Scientist: This site on a phosphoesterase from Bacilli presents a strand with backbone groups available for hydrogen bonding, amid a mix of greasy, polar and charged side chains. How does a 79-residue minibinder satisfy both backbone and side chains?

The target is: MQIVVMSDTHGDSHVIDQVRGFYPHVETMIHCGDSELPFSHAALDGMKKVRGNCDLDKAFPEEIIVQVGDAALFVTHGHLFNVKSSMLALLYRAKEVDAHIVCFGHSHLLGAEMIDDVLFINPGSLLKPRGGNEKSFAVIDIQASYYQVDFFTENNDRLSTHTFVRA

The starting binder is: MRISVKGSDIDSPEKLMAFLLRQGVSERVARIILEVVEEAARRGEDLDLYAKSYGRSNRARVYFDEDGRIERMILEDLN

Colleague: Initially, binder Asp48 and Tyr50 in strand 2 pair with the backbone of target Thr163 and Val165, while helix 2 lies against neighbouring side chains. All the structures are model-generated, and the effects on binding are predicted from them, not measured. Each round modifies the incumbent, the best design so far.

Scientist: What does Arg28Pro do in helix 2?

Colleague: It is predicted to destabilize the complex severely. Arg28 donates a hydrogen bond to the backbone of target Arg166, and the variant has no reliable placement. Proline cannot donate that bond and may also distort the helix.

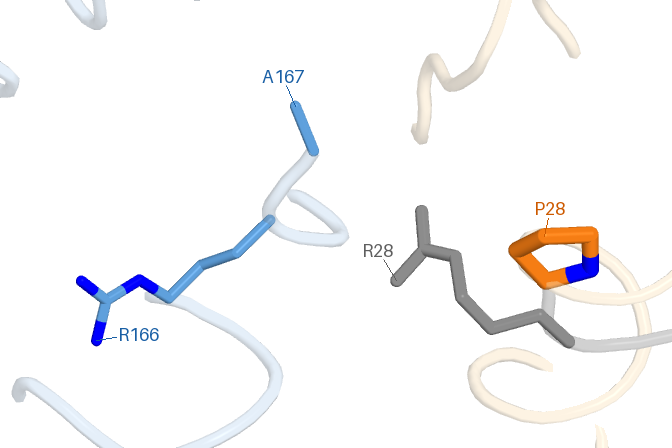
Arg28Pro overlaid on the earlier pose near target Arg166 and Ala167, with the old side chain gray, the new one orange and target residues blue. In every panel, a dashed line is a polar contact in that particular model; the text counts only contacts that most of the models share.

Scientist: And Ile32Thr, one helical turn along?

Colleague: That swap is predicted to stabilize the complex, giving a new incumbent. Isoleucine rests against target Ser145 and Val165; threonine keeps both and adds Tyr146. A smaller, partly polar side chain plausibly suits this partly polar patch.

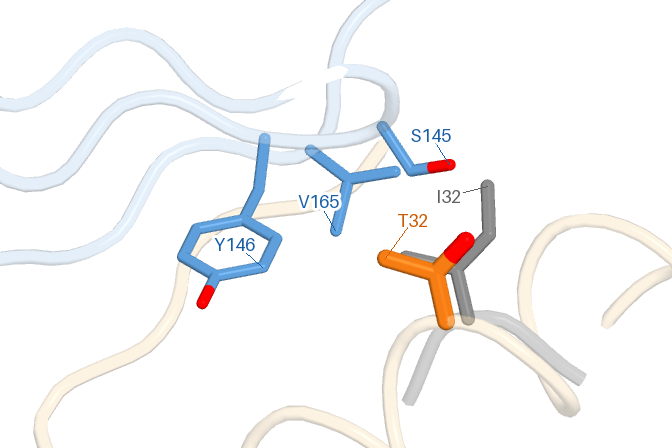
Ile32Thr beside target Ser145, Tyr146 and Val165.

Scientist: What about Arg28Tyr, Val36Ile and Lys52Asn together?

Colleague: The prediction is a destabilized complex. Tyr28 keeps the backbone hydrogen bond, and Ile36, in helix 2, still meets target Tyr146 and Thr163. But strand 2 loses Lys52's salt bridge to target Asp117, and binder Thr32 loses contact with Tyr146. Either loss could contribute.

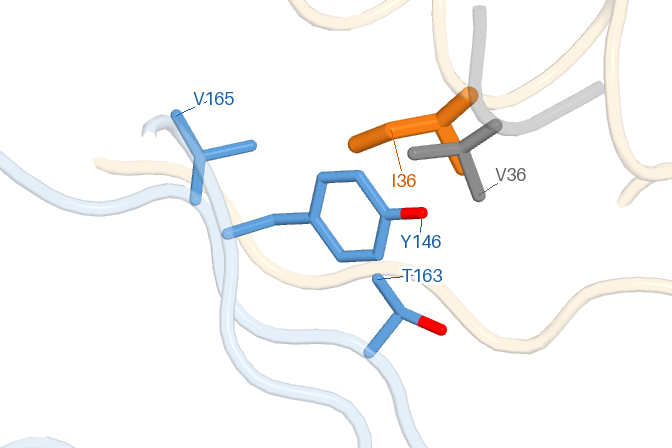
Val36Ile beside target Tyr146, Thr163 and Val165.

Scientist: How do Val29Leu, Thr32Trp and Leu47Ile fare?

Colleague: They are predicted to destabilize the complex greatly. In the incumbent, helix residues Val29 and Thr32 both touch target Val165, while Leu47 in strand 2 grazes Thr163. No credible arrangement emerges for the variant. Tryptophan may overcrowd the patch, though this round cannot single it out.

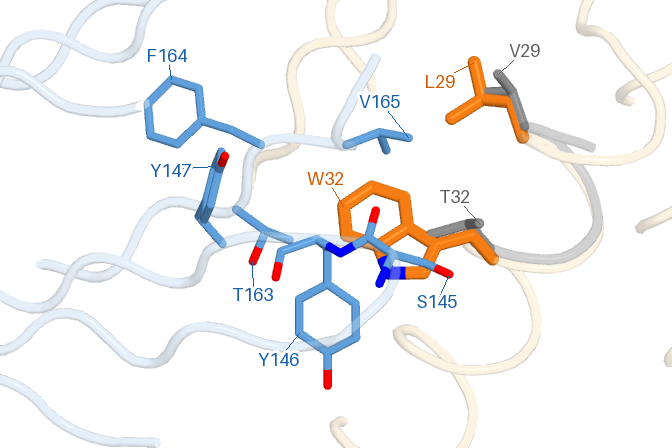
Thr32Trp and Val29Leu overlaid on the earlier pose, near target residues including Ser145, Tyr146 and Val165.

Scientist: What happens with Arg28Leu alone?

Colleague: Strong destabilization is predicted, and the binder's placement becomes uncertain. Leucine suits helices, but its side chain cannot hydrogen-bond to target Arg166, which suggests that arginine's polar end matters.

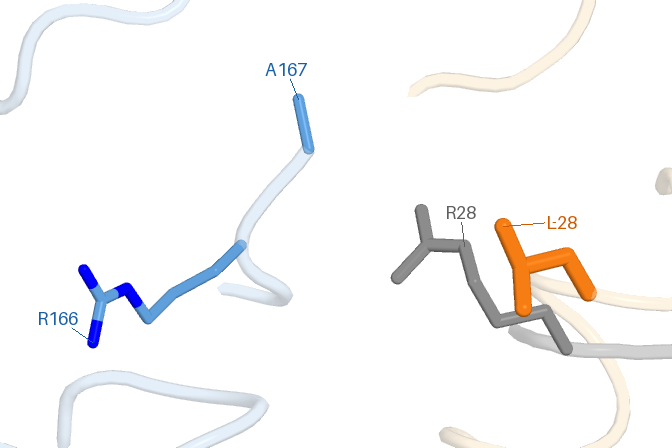
Arg28Leu with target Arg166 and Ala167.

Scientist: And Asn58Lys, in strand 3?

Colleague: It is predicted to stabilize the complex and joins Thr32 in the incumbent. The swap adds positive charge, but neither residue makes lasting contact with the target, so the contacts leave the gain unexplained.

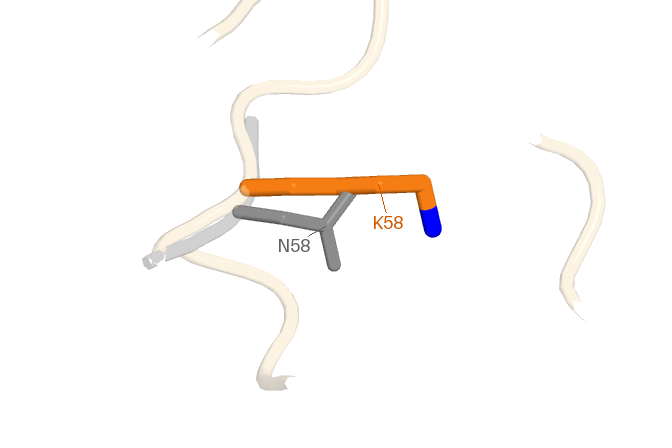
Asn58Lys, with no target residue close enough to draw.

Scientist: What comes of Val36Ala, Ala40Ser and Arg61Leu?

Colleague: This combination is predicted to destabilize the complex. Alanine hardly reaches target Tyr146 and Thr163, which valine covers. Positions 40, in helix 2, and 61, in strand 3, have no persistent contact before or after. Binder Glu35 and Glu45 gain packing against target Tyr146 and Arg158 respectively, but binder Arg43 comes near the similarly charged Arg158. Lost packing and repulsion may outweigh the gains.

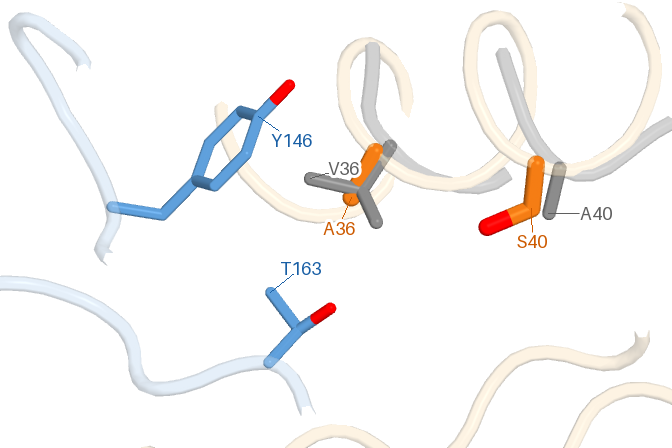
Val36Ala and Ala40Ser with target Tyr146 and Thr163.

Scientist: Suppose the swaps are Arg43Glu, Leu47Tyr and Asp48Leu?

Colleague: The complex is predicted to be heavily destabilized, with no dependable binding geometry. Beforehand, Arg43 in helix 2 only brushes target Gln148, as Leu47 does Thr163, whereas Asp48 hydrogen-bonds to target His162. Leucine's side chain cannot make that bond, a plausible cause among simultaneous changes.

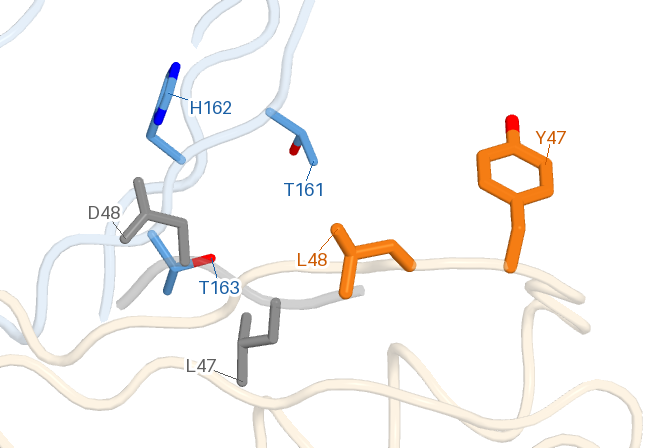
Leu47Tyr and Asp48Leu overlaid on the earlier pose near target Thr161, His162 and Thr163.

Scientist: What about the loop swaps Ser12Thr, Val25Phe and Tyr54Asp?

Colleague: Together they are predicted to stabilize the complex, and all three carry forward. None of these positions consistently touches the target before or after, so the contacts offer no explanation, and no single swap earns the credit.

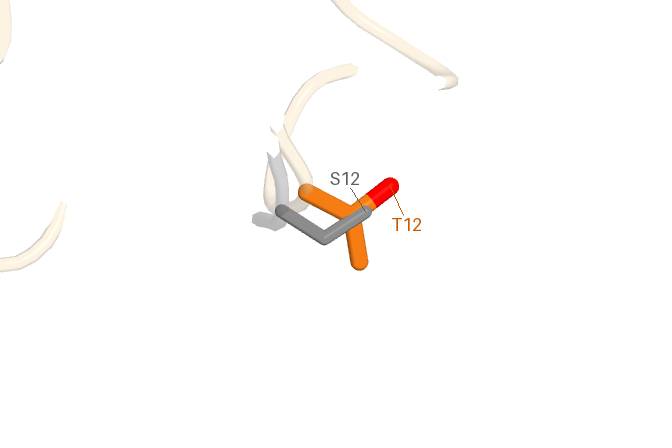
Ser12Thr, with no target residue near enough to show.

Scientist: How does Asp48Ser do by itself?

Colleague: It is predicted to destabilize the complex sharply. Serine preserves the backbone pairing with target Thr163 but loses the hydrogen bond to His162. Strand pairing alone therefore seems insufficient here; aspartate's reach and negative charge may both suit the histidine.

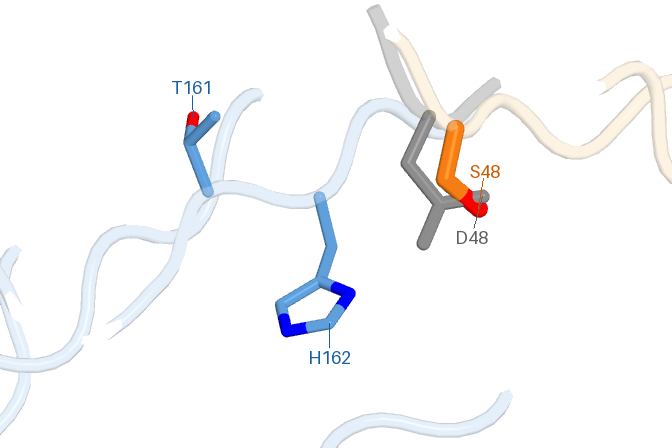
Asp48Ser beside target Thr161 and His162.

Scientist: And Ser57Asn, in strand 3?

Colleague: Predicted stability is essentially unchanged, so the incumbent stays. Serine has no regular partner on the target, and asparagine merely skims Met114, apparently too lightly to matter.

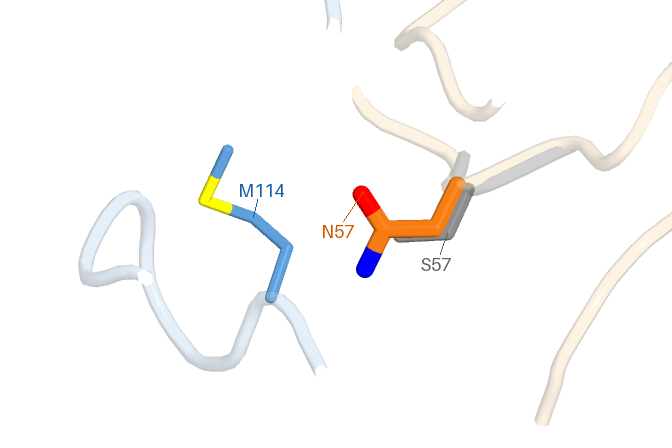
Ser57Asn near target Met114.

Scientist: What do Glu45Pro, Asp48Glu and Leu49Val do?

Colleague: A large destabilization is predicted. In the incumbent, loop residue Glu45 forms a salt bridge with target Arg158, which proline removes. In strand 2, valine scarcely reaches target Thr163 and Val165, where leucine packs. Glu48 keeps both the His162 bond and the backbone pairing, so the other losses are likelier causes, although its extra length could also carry a cost.

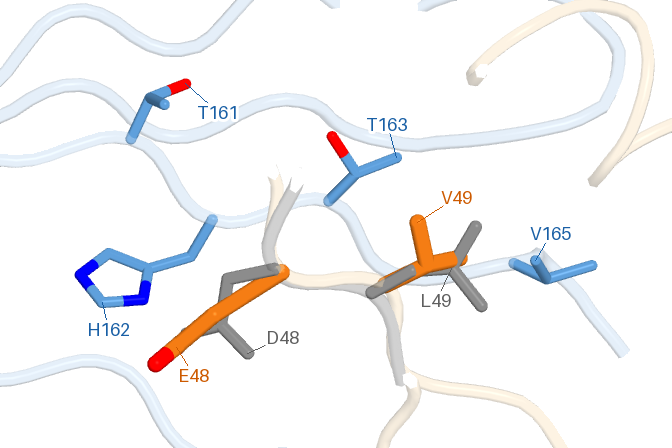
Asp48Glu and Leu49Val with target Thr161, His162, Thr163 and Val165.

Scientist: How about Arg28Ile, Arg43Ser and Glu45Tyr?

Colleague: They are predicted to destabilize the complex. The hydrogen bond to target Arg166 and the light touch on Gln148 disappear, and tyrosine replaces the Arg158 salt bridge with a glancing contact. Losing polar links probably hurts, but the contacts don't explain why this costs less than Arg28Leu did in an earlier incumbent.

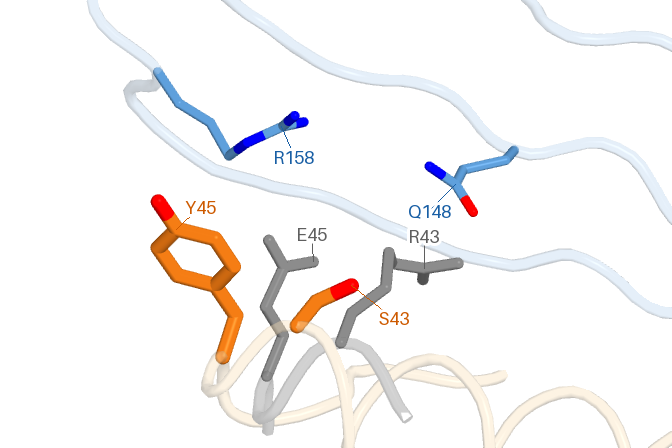
Glu45Tyr and Arg43Ser with target Gln148 and Arg158.

Scientist: And Arg43Lys alone?

Colleague: It is predicted neither to stabilize nor to destabilize the complex appreciably, and isn't kept. Lysine retains the charge and drops the faint contact with target Gln148, suggesting that this contact contributes little.

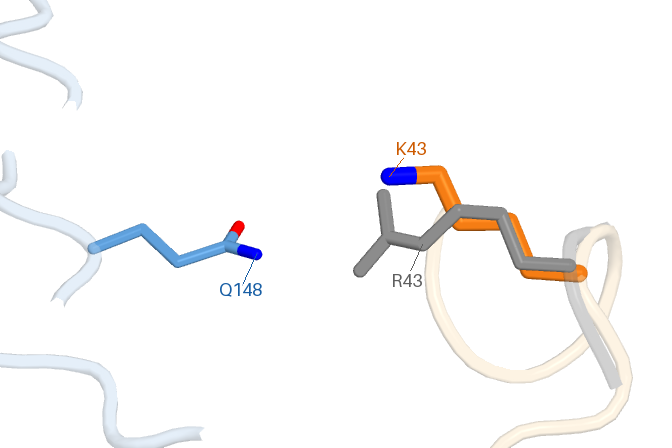
Arg43Lys near target Gln148.

Scientist: What follows from Asp48Asn, Leu49Val and Tyr50Trp, all in strand 2?

Colleague: This round is predicted to destabilize the complex. Backbone pairing survives, but Asn48 lacks the bond to target His162, and Val49 keeps Thr163 while losing Val165. Trp50 retains tyrosine's packing against target Phe164 and adds Met114. That might cushion the losses, though tryptophan's own effect isn't isolated.

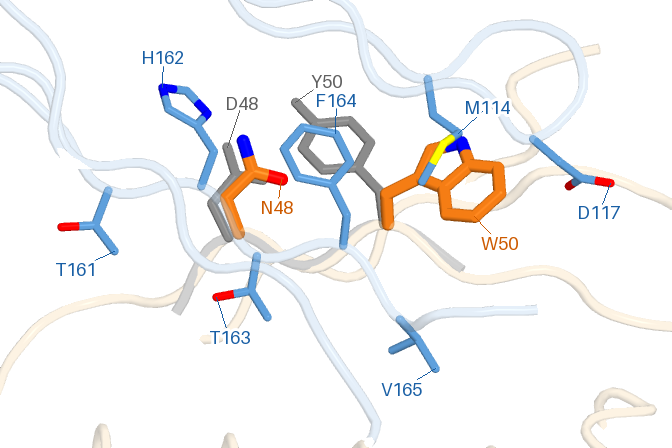
Tyr50Trp and Asp48Asn with target residues including Met114, His162 and Phe164.

Scientist: What about Ala51Val, further along that strand?

Colleague: It is predicted to destabilize the complex drastically. Valine touches target Val165 just as alanine does, but binder Val29 loses its own contact there. The added branches may wedge the helix away from a residue that both must share.

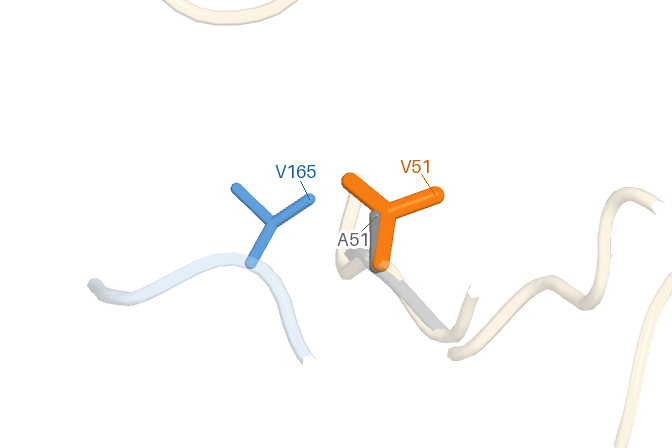
Ala51Val beside target Val165.

Scientist: And Val36Met, Leu49Gln and Lys52Tyr?

Colleague: The prediction is a greatly destabilized complex, without a trustworthy docking arrangement. The original residues supply packing against target Tyr146, Thr163 and Val165, plus the Asp117 salt bridge. Methionine changes the packing shape, glutamine brings polarity to a greasy contact, and tyrosine removes the charge. Any of them could contribute.

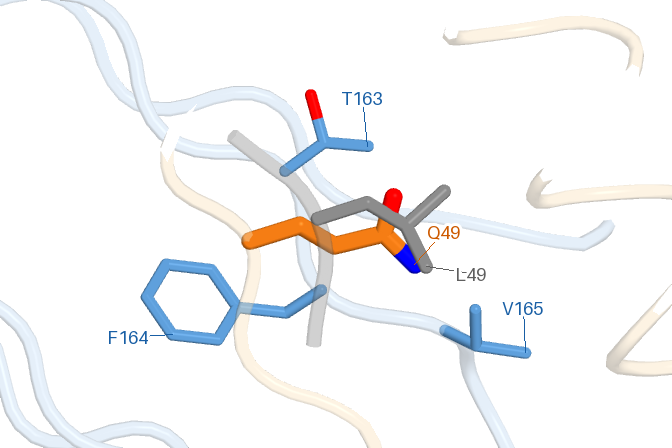
Leu49Gln with target Thr163, Phe164 and Val165.

Scientist: Which design comes out best overall?

Colleague: The one carrying Ile32Thr, Asn58Lys, Ser12Thr, Val25Phe and Tyr54Asp. Together they are predicted to stabilize the complex greatly relative to the start, and the interface is modelled with confidence.

Its sequence is: MRISVKGSDIDTPEKLMAFLLRQGFSERVARTILEVVEEAARRGEDLDLYAKSDGRSKRARVYFDEDGRIERMILEDLN

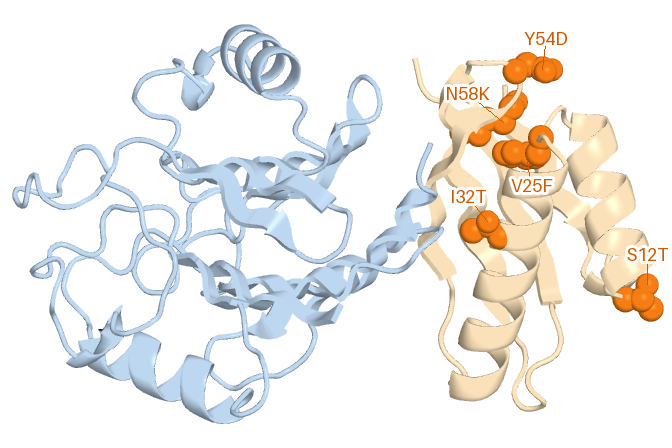
The whole final complex, with the target pale blue, the binder pale orange and side chains that differ from the start as orange spheres.

Scientist: So what does this target want from a binder?

Colleague: The predictions favor a strand paired with target Thr163 and Val165 through binder positions 48 and 50, with an aromatic at 50 against target Phe164. Around it they favor closely fitted binder side chains: leucine at 49, small alanine at 51, valines at 29 and 36, and threonine at 32. All but Val36 converge on target Val165.

The favored polar links are binder Asp48 to target His162, Arg28 to the Arg166 backbone, and salt bridges from Glu45 to Arg158 and Lys52 to Asp117, although evidence for the bridges comes only from combined swaps. Positions outside the interface can also improve predicted binding, for unclear reasons. The predictions argue against proline or purely greasy side chains at 28, giving up the bond to target His162, and crowding target Val165, and more tentatively against shortening binder residues 36 or 49.